# Sequence edits in a minibinder against a Rickettsia PemK/MazF toxin

The target is a type II toxin-antitoxin system PemK/MazF family toxin from unclassified Rickettsia.

Target sequence: MQKTRPAVVLSPYKYNLKSGLALFAPITSQIKNYPFEVIIDFQQIKGAVLCDQIRSMDFKVRKANKILTLNKILINEIIYKLKLLL

Starting binder sequence: MLSSAERVRRARIATVFSFELIPEDLAAAKGGASPFSPPLSREERRELIRIIVRAYENGEDLQ

This is the structural model for those sequences.
């Protein structure tokens, strides 16, 4: 089985289309309660979004499977943490 | 049926995917950092964050 990792895509369609990239934050199962973690315990996802590790990804070179879309509360927490890093 | 790439391209903000790791990802994951790429400089990270925050505040793809 190919190795996979979960990540949350945070870039909008217009960005993805124009750039050919997606902006994302990885999700780790090893929760350490660092300041920029957003804890997810929802459906099949248990872990932490690493908001300080935003990356760009060429999504055309990798296989990907959609899992779920985060609720508004979690989206707001992620955005709040991202704003602290500006 | 949409390809993986098209599904990522069209995803709403805050959609979680399981992404296949490629050999370059594993080589870039120094010291237990993110497996997808090396750490960004502070300025590079800010640039990406601005894109994300502006899209969110403009209501892009939140429907």

All structures and binding outcomes described here are computed predictions, and none comes from a measurement.

## Round 1: Phe17Trp/Ile49Phe

The starting design is the first template, meaning the best design so far. Its strand residue Phe17 pairs with the backbone of target Ala7 and lies against Val9, Ala64, Asn65 and Lys66. Binder Ile49, in helix 3, touches target Leu82, Leu85 and Leu86.

The predicted consequence of Phe17Trp/Ile49Phe is much weaker binding. Trp17 keeps the same neighbours, while Phe49 trades target Leu86 for Asp52 and Ile54, and binder helix 1 loses contacts. Either larger side chain may crowd its site. The template stands.

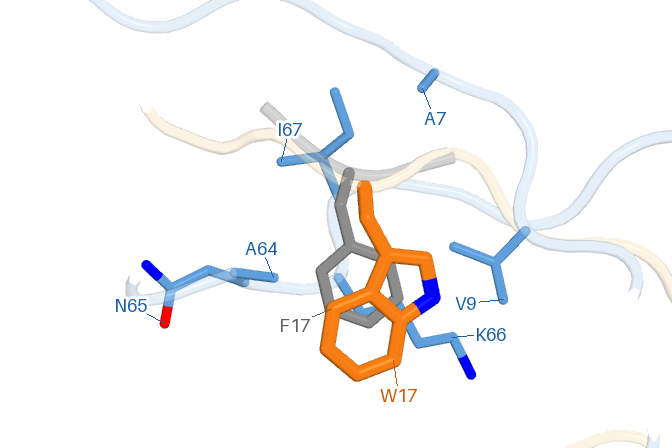
Phe17Trp, with the old side chain in gray, the new one in orange, and target residues including Val9, Ala64 and Lys66 in blue. Only one of the repeated predictions is pictured each time, with dashes for its possible hydrogen bonds; the description keeps to bonds found in a majority of the models.

## Round 2: Ala11Lys/Val16Ile

Binder Ala11 sits in a loop without a stable target partner. Val16, on the binder strand, pairs with the backbone of target Ile67 and Leu68 and also touches Val8, Ile27 and Leu70.

With Ala11Lys/Val16Ile, the binder is predicted to grip the target less well. Lys11 finds no partner, and Ile16 exchanges target Val8 for Ile45. The extra methyl group may fit poorly in a site that valine already fills. Neither edit is kept.

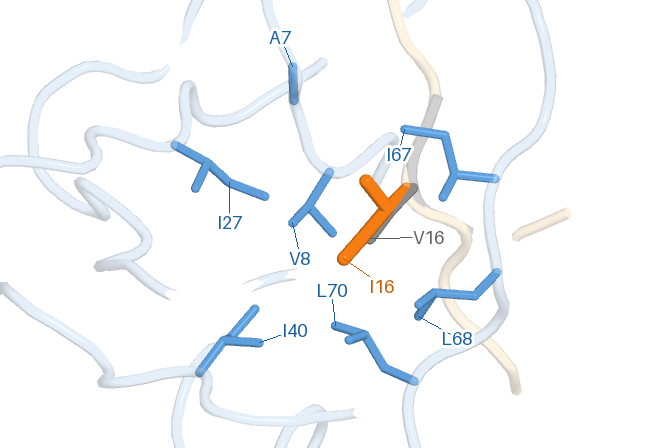
Val16Ile among target residues including Val8, Ile27, Ile67, Leu68 and Leu70.

## Round 3: Asp25Gly/Leu48Ile

Binder Asp25, in helix 2, forms a salt bridge with target Arg62. Binder Leu48, in helix 3, rests on target Leu23, Ile54 and Arg55.

Computed affinity following these edits turns out lower. Gly25 cannot form the salt bridge, and Ile48 no longer reaches target Arg55. The lost charge pair may be responsible, although both new residues also favor helices less than those they replace. The template is retained.

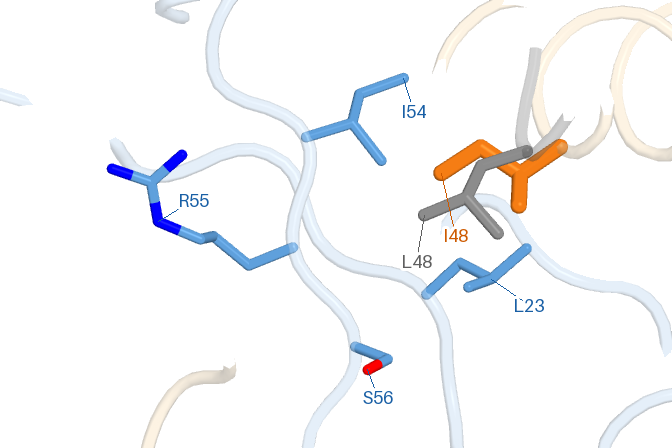
Leu48Ile beside target Leu23, Ile54, Arg55 and Ser56.

## Round 4: Phe19Lys/Asp25Lys

On the binder strand, Phe19 pairs with the backbone of target Arg5 and sets its ring among Ala7, Val9, Met57 and Ala64. Binder Asp25 again starts with its salt bridge to target Arg62.

The affinity prediction for Phe19Lys/Asp25Lys is a decline from the template. The binder shifts on the target, Lys19 touches only target Thr4, and Lys25 has no lasting contact. Positive charge probably suits neither the nonpolar patch nor the vicinity of an arginine, and both edits are dropped.

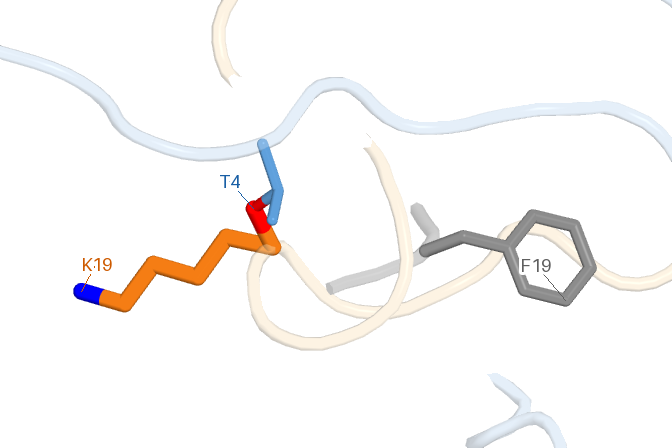
Phe19Lys near target Thr4, with the old binder superimposed on the new pose.

## Round 5: Phe17Tyr/Phe19Tyr

Each edit adds a hydroxyl group to a ring on the binder strand. Both original rings touch target Val9 and Ala64.

Introducing Phe17Tyr/Phe19Tyr decreases the modelled affinity. Tyr17 preserves its contacts, but Tyr19 leaves target Val9 and Ala64 for Arg5, Pro6 and Phe24. This suggests that a hydroxyl is hard to accommodate on the nonpolar patch. The template keeps both phenylalanines.

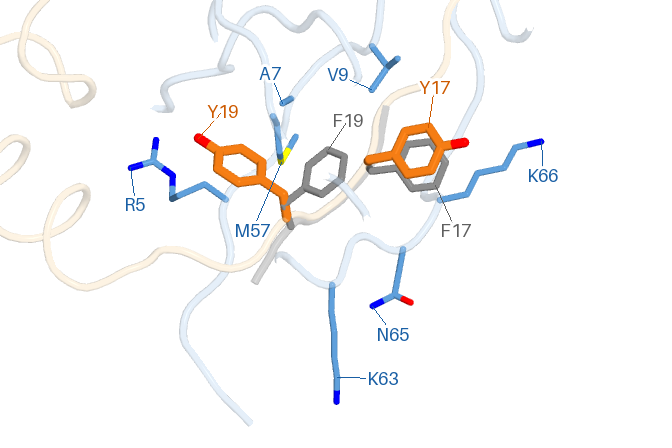
Phe17Tyr/Phe19Tyr with target residues including Arg5, Ala7, Val9, Met57 and Lys66.

## Round 6: Arg10Glu/Ala55Gly

Binder Arg10, in helix 1, leans on target Tyr13, and binder Ala55, in helix 3, meets target Pro12.

For this pair, the predicted consequence is that binding worsens. Glu10 makes no sustained contact, and Gly55 only grazes target Pro12. Either loss could matter, and glycine may also loosen the helix. The edits are set aside.

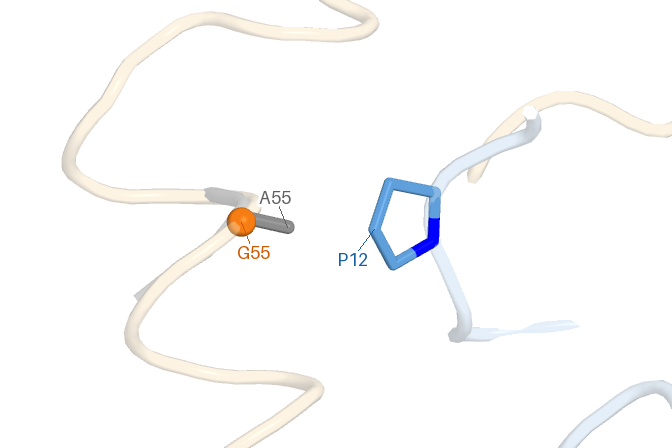
Ala55Gly opposite target Pro12.

## Round 7: Arg9Ala/Glu57Asn

In binder helix 1, Arg9 touches target Tyr13, Asn16, Leu17 and Phe59, and its backbone hydrogen-bonds to Asn16. Binder Glu57, in helix 3, forms a salt bridge with target Lys83.

With Arg9Ala/Glu57Asn, the binder is expected to grip the target better. Ala9 retains target Tyr13, Phe59 and the backbone bond, while Asn57 scarcely reaches target Lys83. Binder Arg10 gains a hydrogen bond to target Tyr13, perhaps because the adjacent arginine is gone, but the contacts do not fully explain the gain. This design becomes the template.

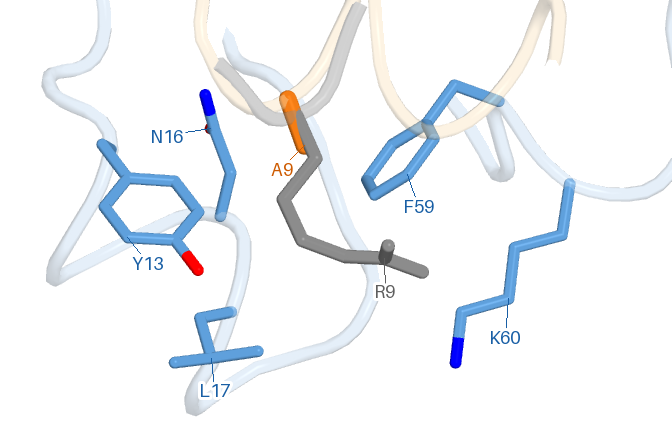
Arg9Ala with target Tyr13, Asn16, Leu17, Phe59 and Lys60.

## Round 8: Ala5Ile/Ser37Arg

Binder Ala5, in helix 1, lies against target Phe59 and Lys60. Ser37, in a binder loop, hydrogen-bonds through its backbone to target Arg55.

Predicted affinity after Ala5Ile/Ser37Arg comes out lower. Ile5 gains no partners, and Arg37 loses the hydrogen bond and only brushes target Arg55. Repulsion between the two arginines is a plausible cause. The template does not change.

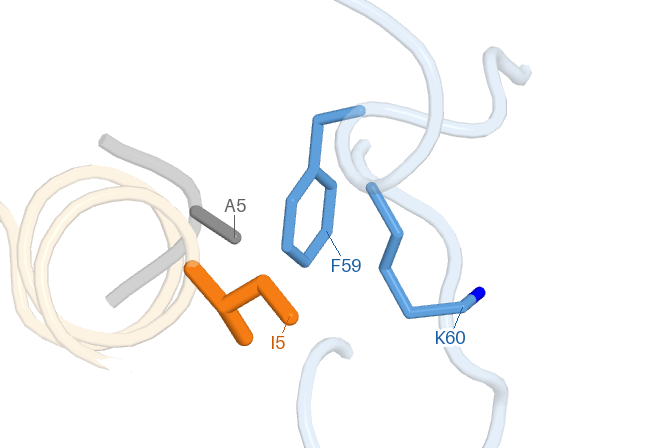
Ala5Ile beside target Phe59 and Lys60.

## Round 9: Leu21Pro/Leu48Ile

Just beyond the binder strand, Leu21 pairs with the backbone of target Lys3 and touches Arg5. Binder Leu48 contacts target Leu23, Ile54 and Arg55.

The computed affinity for Leu21Pro/Leu48Ile marks a decline from the template. Ile48 keeps those neighbours here, whereas Pro21 touches target Gln2 and Lys3 without the backbone bond. Proline has no amide hydrogen and restricts the backbone, so it may fray the end of the pairing. Neither edit is carried forward.

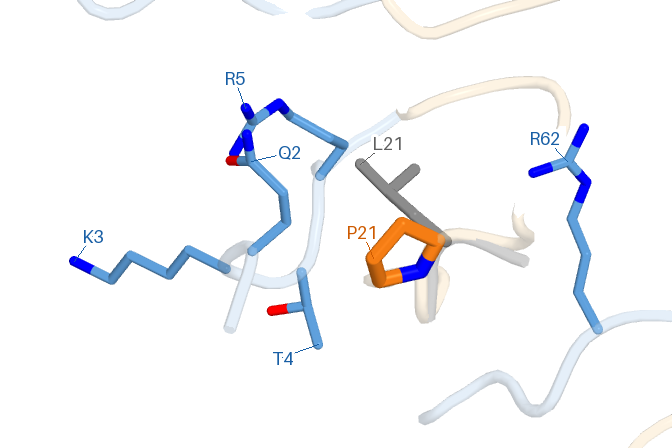
Leu21Pro with target Gln2, Lys3, Thr4, Arg5 and Arg62.

## Round 10: Arg10Phe/Glu20Met

Binder Arg10 now both touches and hydrogen-bonds to target Tyr13. Glu20, on the binder strand, contacts target Gln2 and pairs with the backbone of Lys63.

Introducing these edits lowers the predicted affinity. Met20 reproduces the glutamate's contacts, but Phe10 leaves target Tyr13 for Leu17, and binder Ala9 also loses that tyrosine. Release of target Tyr13 is the likelier explanation. The template stays in place.

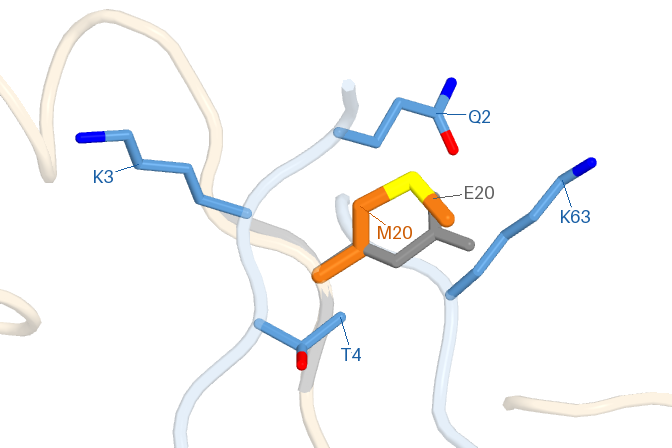
Glu20Met with target Gln2, Lys3, Thr4 and Lys63.

## Round 11: Glu20Arg/Val53Glu

Binder Glu20 lies by target Gln2 and Lys63, and binder Val53, in helix 3, rests against target Lys83.

The modelled consequence of Glu20Arg/Val53Glu is weaker binding. Arg20 adds a hydrogen bond to target Gln2, and Glu53 forms a salt bridge with target Lys83, but binder Arg45 loses its bond to target Asp52. The new polar pairs may not repay the cost of shedding water, and Arg20 brings positive charge near a target lysine. Both edits are discarded.

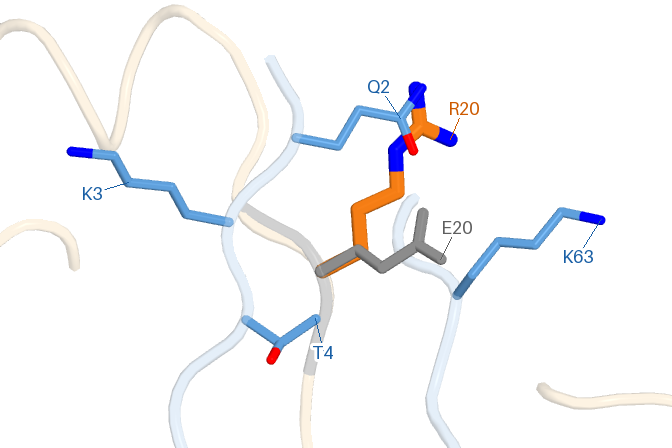
Glu20Arg with target Gln2, Lys3, Thr4 and Lys63.

## Round 12: Phe17Leu/Ile51Val

The ring of binder Phe17 spans target Val9, Ala64, Asn65 and Lys66. Binder Ile51, in helix 3, touches target Tyr15 and Leu23.

With Phe17Leu/Ile51Val, the predicted grip on the target is far worse. Val51 keeps its partners, but Leu17 loses target Ala64 and Asn65, and binder helix 1 loses hydrogen bonds to target Tyr13 and Asn16. Leucine probably cannot cover the surface that the flat ring does. The template is retained.

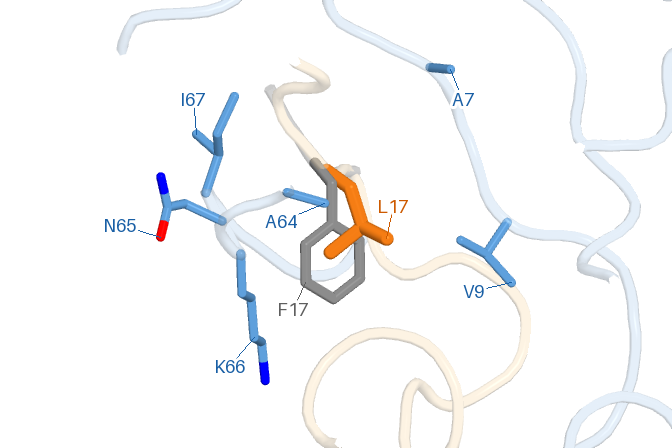
Phe17Leu among target residues including Val9, Ala64, Asn65 and Lys66.

## Round 13: Ala9Met/Leu21Phe

Binder Ala9 touches target Tyr13 and Phe59, while binder Leu21 lies along target Lys3 and Arg5.

Expected affinity following Ala9Met/Leu21Phe turns out essentially unchanged. The Met9 side chain also reaches target Asn16 and Leu17, and Phe21 keeps its backbone pairing and adds a bond to target Gln2. Hydrogen bonds lost at binder Arg10 and Ser18 may offset these gains. Both positions appear to tolerate larger nonpolar residues, but the edits are not adopted.

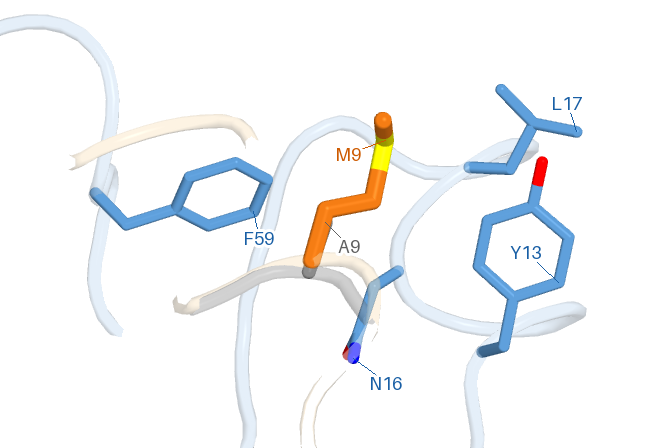
Ala9Met with target Tyr13, Asn16, Leu17 and Phe59.

## Round 14: Ile22Asp/Leu48Trp

Ile22, in a binder loop, sits against target Val61 and Arg62. Binder Leu48 faces target Leu23, Ile54 and Arg55.

The affinity prediction here is a steep decline from the template. Asp22 has no stable partner, while Trp48 keeps the leucine's neighbours and adds target Ser56. Binder helix 1 also loses contacts. Replacing a nonpolar anchor with a carboxylate at position 22 is a likely cost, although the pair does not separate the two effects. This design is dropped.

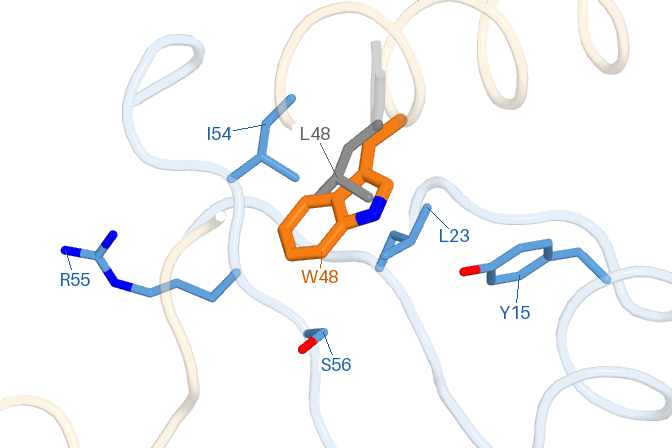
Leu48Trp with target Tyr15, Leu23, Ile54, Arg55 and Ser56.

## Round 15: Phe17Gln/Asn57Trp

Binder Phe17 covers target Val9 and the stretch from Ala64 to Lys66, whereas binder Asn57 has only marginal contact with target Lys83.

Introducing Phe17Gln/Asn57Trp greatly decreases the computed affinity. Trp57 remains marginal, Gln17 loses target Ala64, and binder helix 1 sheds hydrogen bonds to the target. A flexible polar amide is probably a poor substitute for the ring. Neither edit is kept.

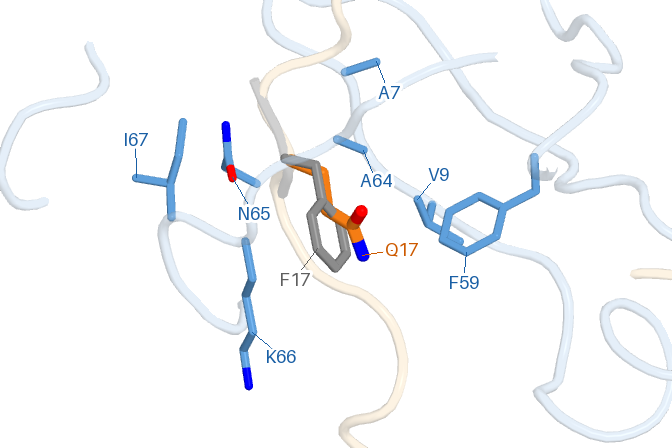
Phe17Gln among target residues including Val9, Phe59, Ala64 and Lys66.

## Round 16: Phe36Leu/Tyr56Arg

Phe36, in a binder loop, touches target Phe24 and Pro26. Binder Tyr56, in helix 3, lies on target Ile75 and Ile79 and hydrogen-bonds to Asn76.

For Phe36Leu/Tyr56Arg, the prediction is that binding holds. Leu36 contacts target Phe24 and Arg62, and Arg56 keeps target Ile79 and the Asn76 bond while losing Ile75. Each replacement seems to preserve enough of the original role, though opposing effects could also cancel. The template remains as it is.

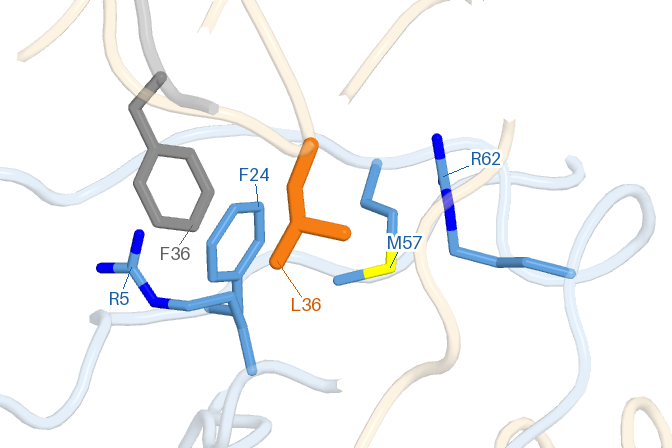
Phe36Leu with target Arg5, Phe24, Met57 and Arg62, with the old binder superimposed on the new pose.

## Round 17: Ala14Gly/Leu48Trp

Ala14 opens the binder strand, pairing with the backbones of target Val9 and Leu70 and touching Leu70 and Ile75. Binder Leu48 rests on target Leu23, Ile54 and Arg55.

With Ala14Gly/Leu48Trp, the binder is predicted to grip the target better. Gly14 gives up the side-chain contacts but keeps the backbone bonds. Trp48 extends to target Ser56, and binder Val8 and Phe19 gain contact with target Phe24. The broad indole may fill its site more fully, and glycine may let the strand settle. Since Trp48 also appears in the much poorer design of round 14, its partner edit seems to matter, and it cannot take the credit alone. Both edits enter the template.

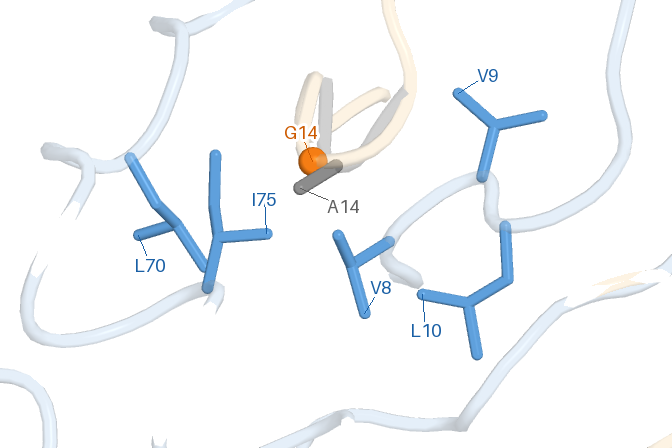
Ala14Gly with target Val8, Val9, Leu10, Leu70 and Ile75.

## Arg9Ala/Ala14Gly/Leu48Trp/Glu57Asn

The best design combines the edits of rounds 7 and 17 and is predicted to bind far better than the starting design, with a confidently modelled interface.

Final binder sequence: MLSSAERVARARIGTVFSFELIPEDLAAAKGGASPFSPPLSREERREWIRIIVRAYNNGEDLQ

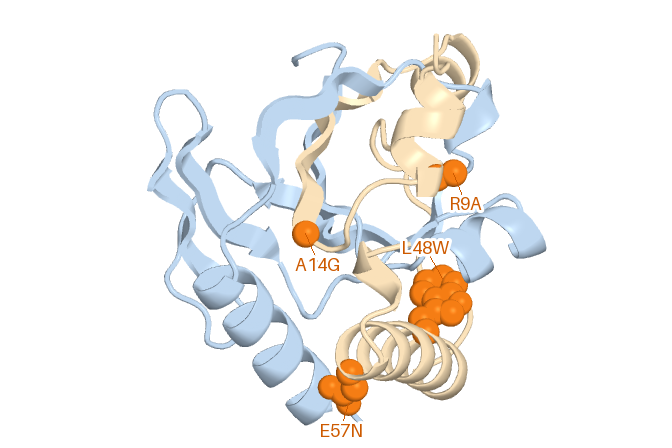
The final complex, with the target in pale blue, the binder in pale orange and the side chains changed by Arg9Ala/Ala14Gly/Leu48Trp/Glu57Asn as orange spheres.

Because every round changes two residues, preferences at single positions are inferences. The predictions favor a binder whose residues 14 to 21 pair, backbone to backbone, with the target segments Lys3 to Val9 and Lys63 to Leu70. This strand does best with closely fitting nonpolar side chains: valine at 16 and phenylalanine at 17 and 19. Every design replacing Phe17 fares worse, whether the substitute is larger, smaller or more polar.

Binder helix 3 supplies a second nonpolar surface, with Trp48, Ile49, Ile52 and Val53 covering target Leu23, Ile54 and the helix around Leu82. Tryptophan at 48 is favored together with glycine at 14, as is alanine at 9 together with asparagine at 57. Around these surfaces, the predictions favor keeping binder Arg10 on target Tyr13, and binder Ile22 and Asp25 by target Arg62. Binder positions 9, 21, 36 and 56 allow some variation.

The changes to avoid in the binder are those that accompany predicted losses: positive charge at 19, 20, 25 or 37, negative charge at 10, 22 or 53, proline at 21, isoleucine at 16 or 48, and glycine at helical positions 25 and 55.